The target is a DUF806 family protein from Lactobacillus. Its binding site combines strand residues with neighbouring loops.

Target sequence: MATPVSKIATYLKNNVDKLDPQIKKEHIYGMMISPNERTTTEPIILVTEMPGGHHTYGNNAPILTKGKIQITIYYPKNYREDMESLELSLKAFLLSKKITCYSDAGHVLTPDNQQITNTLKFNFIKEDI

Starting binder, 70 residues: MSDEEIFRRIMNEPGYRRIYEMMIEGGYTEEQARRVLVEMAKRGYKPTLETVNFYYVIARYMLAEMEAQQ

The predicted pose of the binder on its target:
Amino acid sequence: MATPVSKIATYLKNNVDKLDPQIKKEHIYGMMISPNERTTTEPIILVTEMPGGHHTYGNNAPILTKGKIQITIYYPKNYREDMESLELSLKAFLLSKKITCYSDAGHVLTPDNQQITNTLKFNFIKEDI
Amino acid sequence: MSDEEIFRRIMNEPGYRRIYEMMIEGGYTEEQARRVLVEMAKRGYKPTLETVNFYYVIARYMLAEMEAQQ
């Protein structure tokens, strides 16, 4: 059975034509950014697990399992494109898959003040995805 | 502290060592990986295994900029 991270990364990769054109299929990753990634000019999108997922059980069987993931967007240095449009397209697409954004960190500078990142956090019911 | 001493020290840190390994696996030379990781250390970055993806992105961008300035 595929993990939620793997499923959500695959949803994005298979539907890049429904996302903002800034998003490229080859720069979407689940769990780990490929060592072969070379871009310095396009955003990188990373889907990861969030700690603290809880299971709900009743009468010797699981009922529904809530899940959380985060998506981190790493923007290149001196990025001038419409970051808001990219982020809204992600949120809208994932919402259509019943994956709801509950946290948007905003545009945060890396420690070297050279690049912008944003971290989006999503809730879903594992059985629905 | 010399660059060689800095590199020796950071290779004892799991986050830095993992980034080094990722760079070699990704086809960067040992010289490229050493140069950029020493520079990251000089800037006070503290990668851990939990944050390795974040700092791997930073390392690659820093290397590209360092090479463009040469």
């Amino acid at each position: 059975m595929a993990t939620p991270v793997s499923k959500i990364a695959t949803y994005l990769k298979n539907n890049v034509d429904k996302l903002d054109p800034q998003i490229k299929k080859e720069h979407i990753y689940g769990m780990m950014i490929s060592p072969n990634e070379r871009t310095t000019t396009e955003p990188i999108i990373l889907v990861t697990e969030m700690p603290g997922g809880h299971h709900t059980y009743g009468n010797n069987a699981p009922i529904l399992t809530k899940g959380k993931i985060q998506i981190t967007i790493y923007y290149p240095k001196n990025y001038r494109e419409d970051m808001e449009s990219l982020e809204l397209s992600l949120k809208a697409f994932l919402l259509s898959k019943k994956i709801t954004c509950y946290s948007d960190a905003g545009h945060v500078l890396t420690p070297d003040n050279q690049q912008i990142t944003n971290t989006l956090k999503f809730n879903f019911i594992k059985e629905d995805i | 502290m010399s660059d060689e001493e800095i590199f020796r020290r950071i290779m004892n840190e799991p986050g830095y060592r993992r980034i080094y390994e990722m760079m070699i696996e990704g086809g960067y030379t040992e010289e490229q990986a050493r140069r950029v990781l020493v520079e990251m250390a000089k800037r006070g970055y503290k990668p851990t295994l939990e944050t390795v993806n974040f700092y791997y992105v930073i390392a690659r961008y820093m290397l590209a900029e360092m090479e463009a300035q040469q």

The strands contribute Ile44, Leu46 and Tyr74, while the loops include Met32 to Thr40, Lys77, and Thr110 to Gln115. Every structure and binding effect here was computed, not observed.

Each candidate added binder mutations to the template, the best design so far. Only candidates that became the template passed their mutations on.

## Candidate 1: R60K

Binder Arg60, in helix 4, hydrogen-bonded to the target backbone from Glu37 to Thr39. With R60K, predicted affinity decreased. No reliable pose emerged; lysine keeps the charge but may not reproduce those bonds.

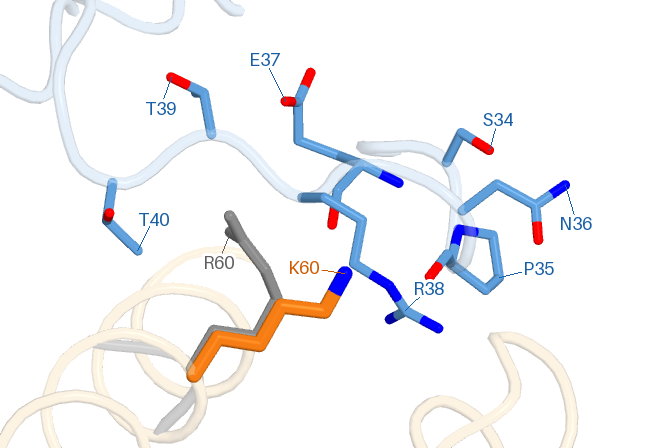
R60K overlaid on the earlier pose near Glu37 to Thr39, with the old side chain gray, the new orange and target residues blue. Throughout, dashed lines are the polar contacts of just the one model drawn; the text counts only contacts that most of the models share.

## Candidate 2: V57F

Binder Val57 rested against target Tyr74. The V57F variant's predicted engagement faded. Its placement was uncertain, perhaps because the ring needed more room.

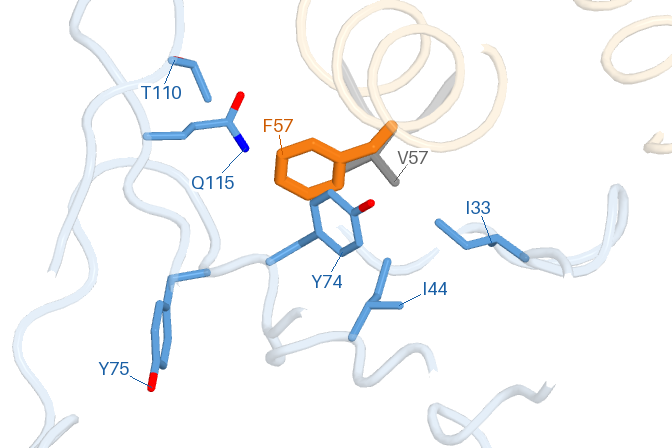
V57F near target Ile44 and Tyr74.

## Candidate 3: R60N and Y61R

Alongside Arg60's backbone bonds, binder Tyr61 touched target Thr40, Pro76 and Gln115. Benchmarked against the template, this pair ranked higher for predicted binding and replaced it.

Asn60 kept a bond to the Glu37 backbone, while Arg61 formed a salt bridge with target Asp112 and a hydrogen bond with Gln115. That charge pairing plausibly helped, though neither mutation was tested alone.

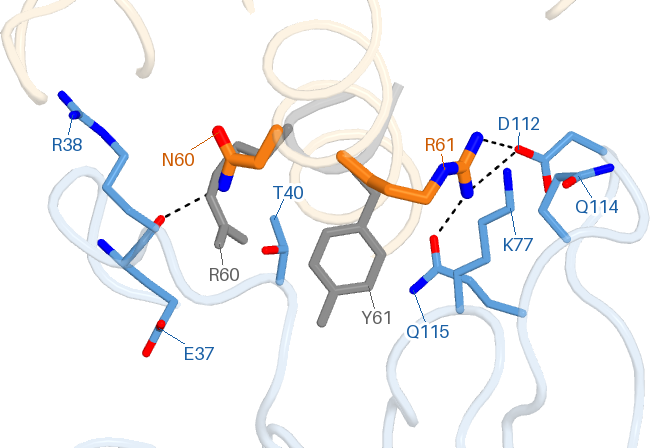
R60N and Y61R near target Glu37, Asp112 and Gln115.

## Candidate 4: Y45I and A64Q

Binder loop residue Tyr45 lay against target Asp112, and Ala64 grazed target Thr40. Predicted binding stayed about level, so the template stood. Gln64 bonded to the target's Arg38 backbone while Ile45 only brushed Asp112, possibly an even trade.

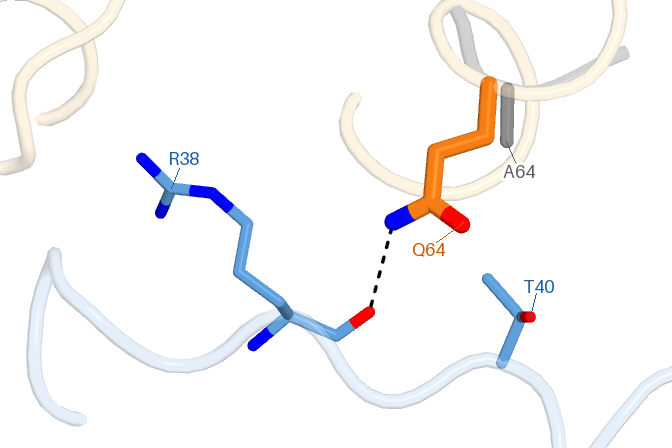
A64Q near target Arg38 and Thr40.

## Candidate 5: V57I and R61K

Binder Val57 contacted target Tyr74, and Arg61 held Asp112 and Gln115. These mutations sharply lowered predicted affinity, leaving no dependable pose. Isoleucine's extra bulk or lysine's more limited hydrogen bonding could be responsible.

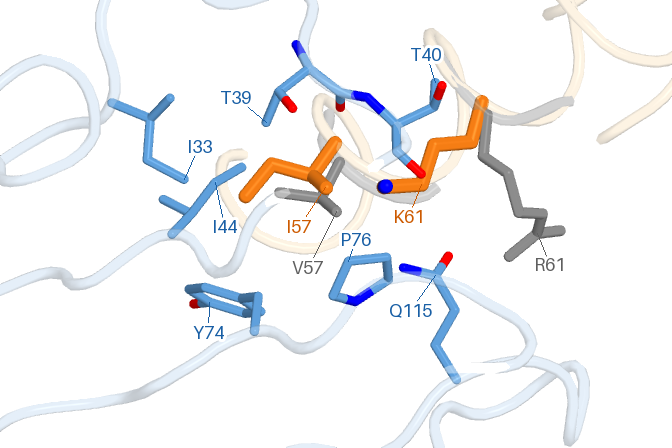
V57I and R61K overlaid on the earlier pose near target Tyr74 and Gln115.

## Candidate 6: I58V and R61E

Binder Ile58 skimmed the target's Thr110 loop, where Arg61 paired with Asp112. This variant's modelled engagement fell steeply, and it could not be placed reliably. Glutamate might repel Asp112, although I58V may also have contributed.

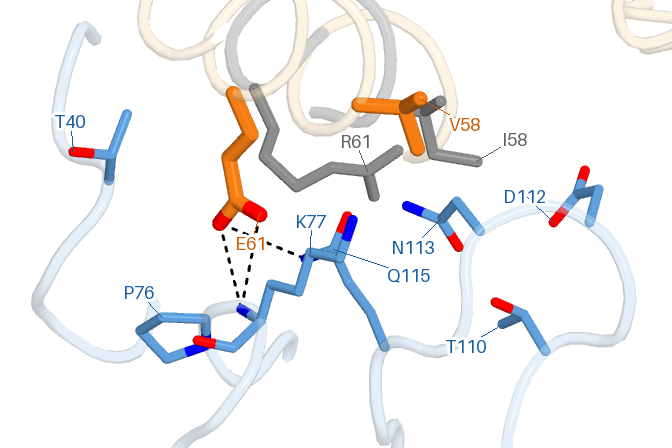
I58V and R61E near target Thr110 and Asp112.

## Candidate 7: G26N and I58F

Binder Gly26, in helix 2, hydrogen-bonded through its backbone to target Arg38, while Ile58 lightly touched the Thr110 loop. The pair ranked far below the template for predicted binding, without a trustworthy pose. Losing glycine's backbone freedom or adding a bulky ring might explain it.

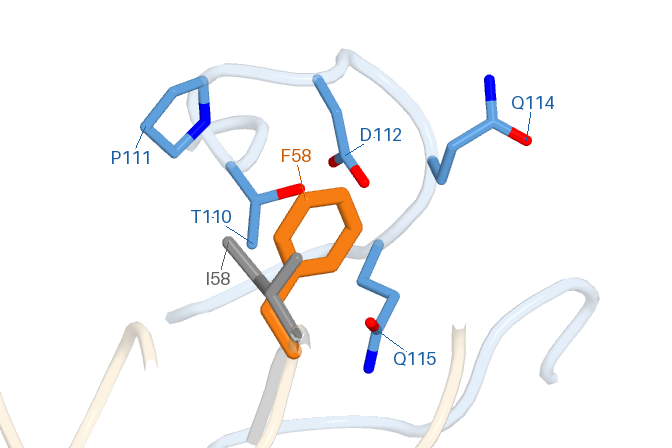
I58F overlaid on the earlier pose near target Thr110 to Asp112.

## Candidate 8: A64T

Binder Ala64 made only glancing contact with target Thr40. With A64T, computed binding went down. Thr64 met target Arg38, but the pose shifted and binder Gly26 and Tyr28 lost their hydrogen bonds to that arginine, probably outweighing the new contacts.

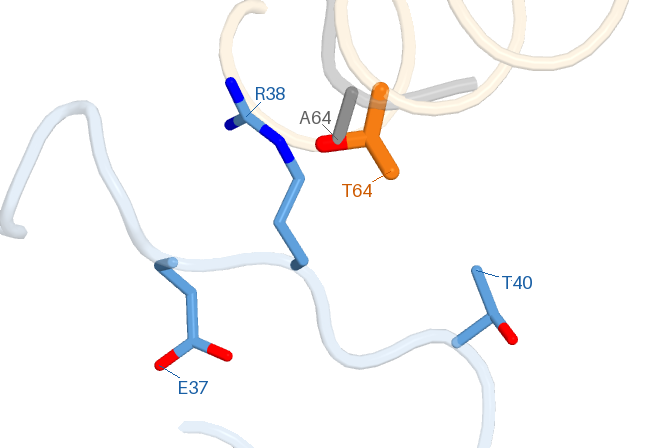
A64T near target Arg38 and Thr40, with the old binder overlaid on the new pose.

## Candidate 9: Y28H

Binder loop residue Tyr28 both leaned on target Arg38 and hydrogen-bonded to it. As a result of Y28H, predicted affinity dropped sharply. No convincing pose remained, suggesting that the shorter histidine could not fill both roles.

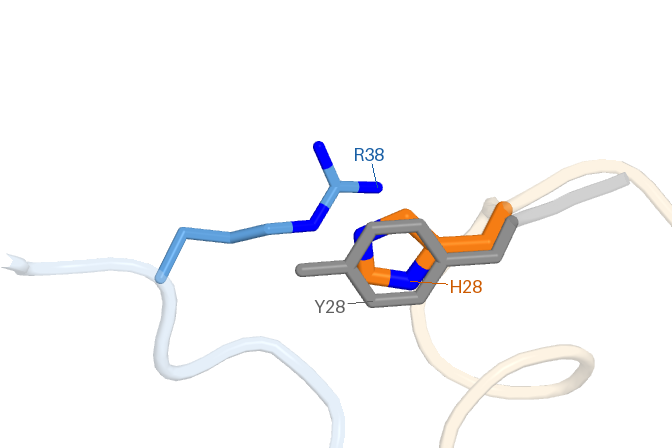
Y28H beside target Arg38.

## Candidate 10: N53F and F54H

Binder Asn53 touched target Met32, Ile33 and Leu46 and bonded to the Ile33 backbone. Binder Phe54 contacted target Tyr74, Thr110 and Pro111. Predicted engagement intensified, making this the template.

Phe53 covered the same hydrophobic trio without the backbone bond, and His54 hydrogen-bonded to Tyr74. Either the better nonpolar match or the new bond could account for the gain.

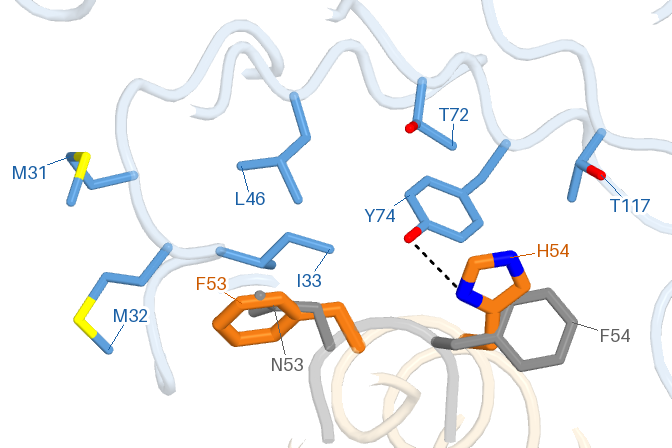
N53F and F54H near target Met32, Ile33, Leu46 and Tyr74.

## Candidate 11: E25P

Binder Glu25 sat against target Pro35. E25P ranked far lower than the template for predicted binding. Pro25 hardly reached Pro35, and binder Tyr56 lost contact with it too. Proline lacks a backbone amide hydrogen and may have distorted helix 2.

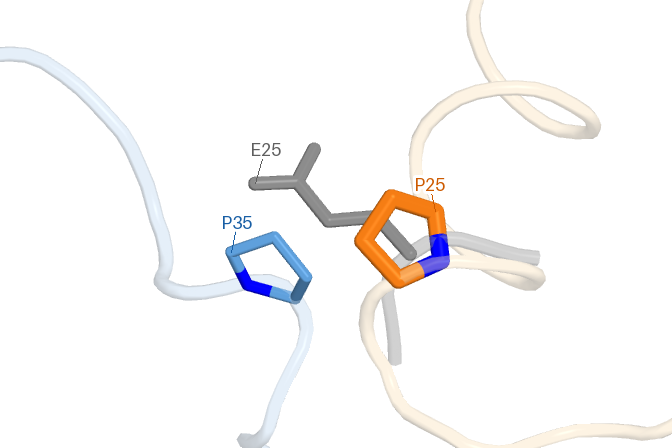
E25P beside target Pro35.

## Candidate 12: F53L and E65D

Binder Phe53 covered the target's hydrophobic trio, and Glu65 formed a salt bridge with target Lys77. Computed binding went down a long way, and the pose became uncertain. Both replacements are shorter, so either might have fallen short of its partners.

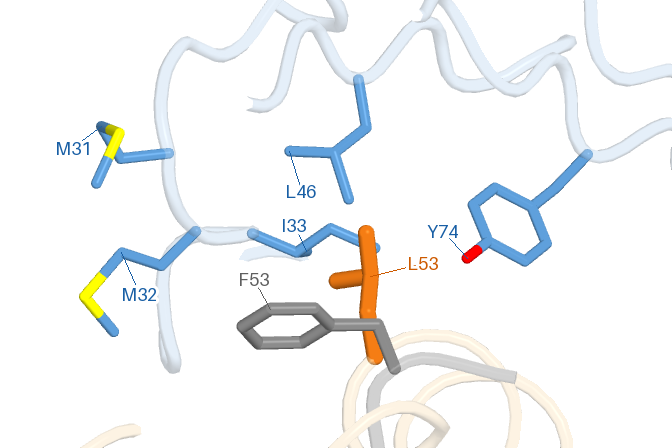
F53L overlaid on the earlier pose near target Met32, Ile33 and Leu46.

## Candidate 13: Y56K

Binder Tyr56 rested on target Pro35 and bonded to its backbone. Y56K increased predicted affinity and joined the template. Lys56 only skimmed target Pro35 and Glu37, so the contacts do not explain the gain, though attraction to the glutamate is conceivable.

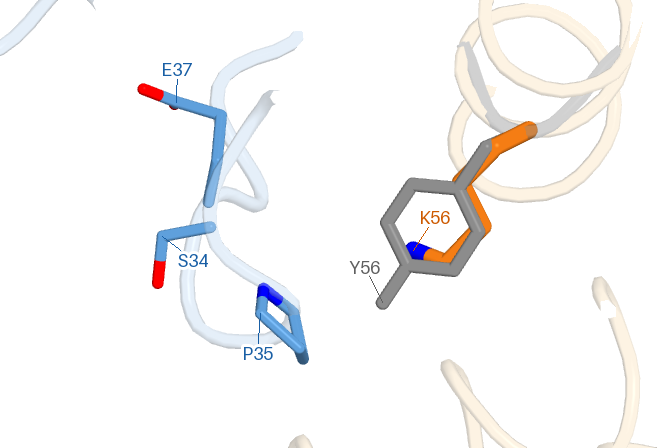
Y56K near target Pro35 and Glu37.

## Candidate 14: F53M

Binder Phe53 lay across target Met32, Ile33 and Leu46. The F53M variant's modelled engagement strengthened, and it became the template. Met53 touched the same residues; its long, flexible side chain may fit them more comfortably than a rigid ring.

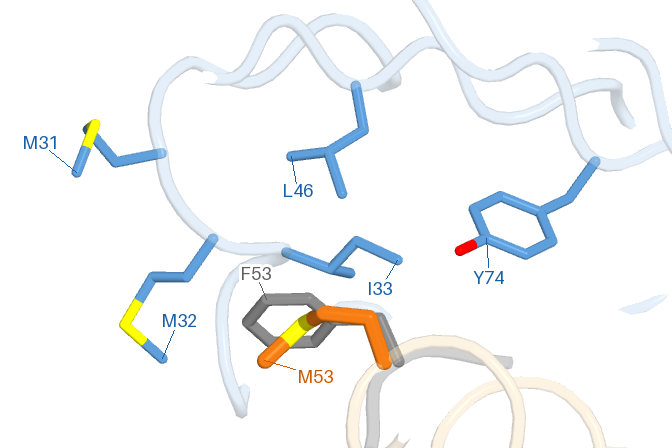
F53M against target Met32, Ile33 and Leu46.

## Candidate 15: Y45P and A64L

Binder Tyr45 contacted target Asp112, and Ala64 just reached Thr40. The pair ranked about equally with the template for predicted binding and was not kept. Pro45 met target Pro111 and Asp112, and Leu64 met Arg38, but the added contacts brought no evident benefit.

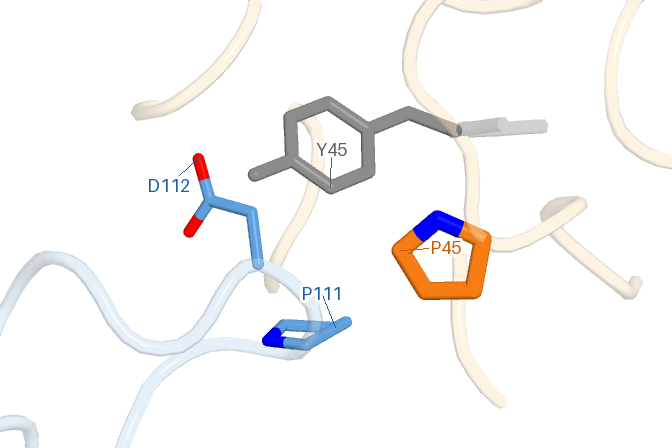
Y45P near target Pro111 and Asp112.

## Candidate 16: Y45R

This time binder Tyr45, still against target Asp112, was changed alone. Predicted binding plunged. Arg45 found no stable partner despite the nearby aspartate, and binder His54 lost contact with target Pro111. Since isoleucine and proline were tolerated in paired mutations, this spot may prefer uncharged side chains.

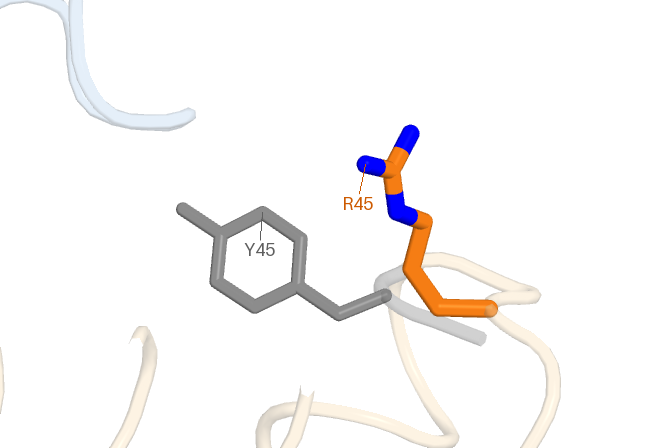
Y45R with the old binder overlaid on the new pose and no target residue close enough to draw.

## Candidate 17: H54P

Binder His54 hydrogen-bonded to target Tyr74 and touched Pro111. With H54P, predicted affinity rose, giving a new template. Pro54 lay against Tyr74 without the bond, and binder Ile58 now packed against Pro111. The compact ring may have let the helix settle better, despite proline's usual cost in helices.

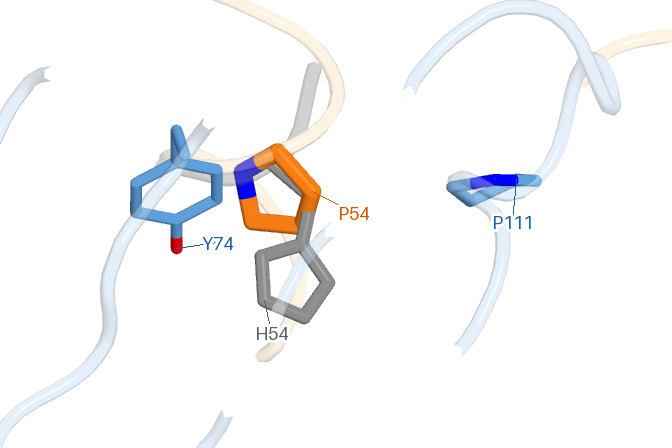
H54P near target Tyr74 and Pro111.

## Candidate 18: V57F

Binder Val57 still sat on target Tyr74, now with different neighbours. The V57F variant's predicted engagement weakened greatly. Phe57 also reached target Ile44, Tyr75 and Gln115, but binder Tyr28 lost its hydrogen bond to target Arg38. The larger ring may have nudged the binder out of position.

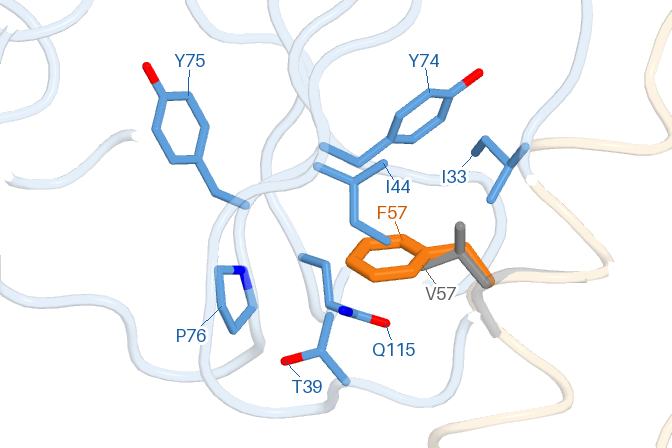
V57F near target Ile44, Tyr74, Tyr75 and Gln115.

## What this target wants

The best design was candidate 17, carrying N53M, F54P, Y56K, R60N and Y61R. It ranked far above the start for predicted binding, with a confidently modelled interface.

Final sequence: MSDEEIFRRIMNEPGYRRIYEMMIEGGYTEEQARRVLVEMAKRGYKPTLETVMPYKVIANRMLAEMEAQQ

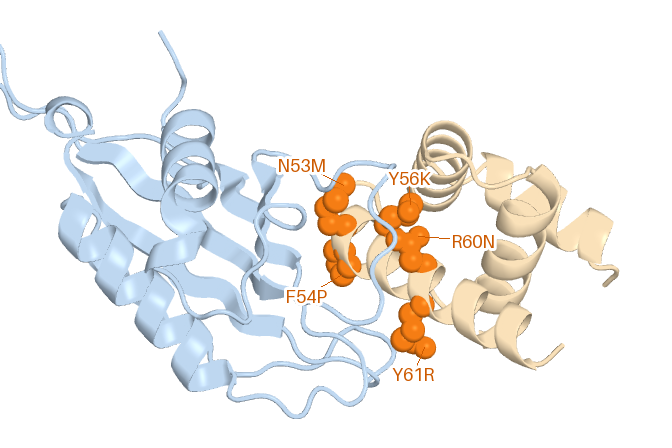
The final complex, with the target pale blue, the binder pale orange and changed side chains as orange spheres.

The predictions favored a binder whose helix 4 carries most of the interface. That meant flexible, hydrophobic Met53 on the target's Met32, Ile33 and Leu46, compact Pro54 and Val57 on its Tyr74, and Ile58 against its Thr110 loop. At binder position 56, lysine beat tyrosine for unclear reasons.

The favored polar arrangement paired binder Asn60 with the target's Glu37 backbone, Arg61 with Asp112 and Gln115, and Glu65 with Lys77, though these preferences rest largely on paired mutations. Nearby, binder Gly26 and Tyr28 held target Arg38, and losing hydrogen bonds there repeatedly accompanied weaker predicted binding.

The predictions argued against proline at binder position 25, histidine at 28, arginine at 45, phenylalanine at 57, lysine at 60 and threonine at 64. They favored side chains that fit while preserving existing bonds over those that simply touched more of the target.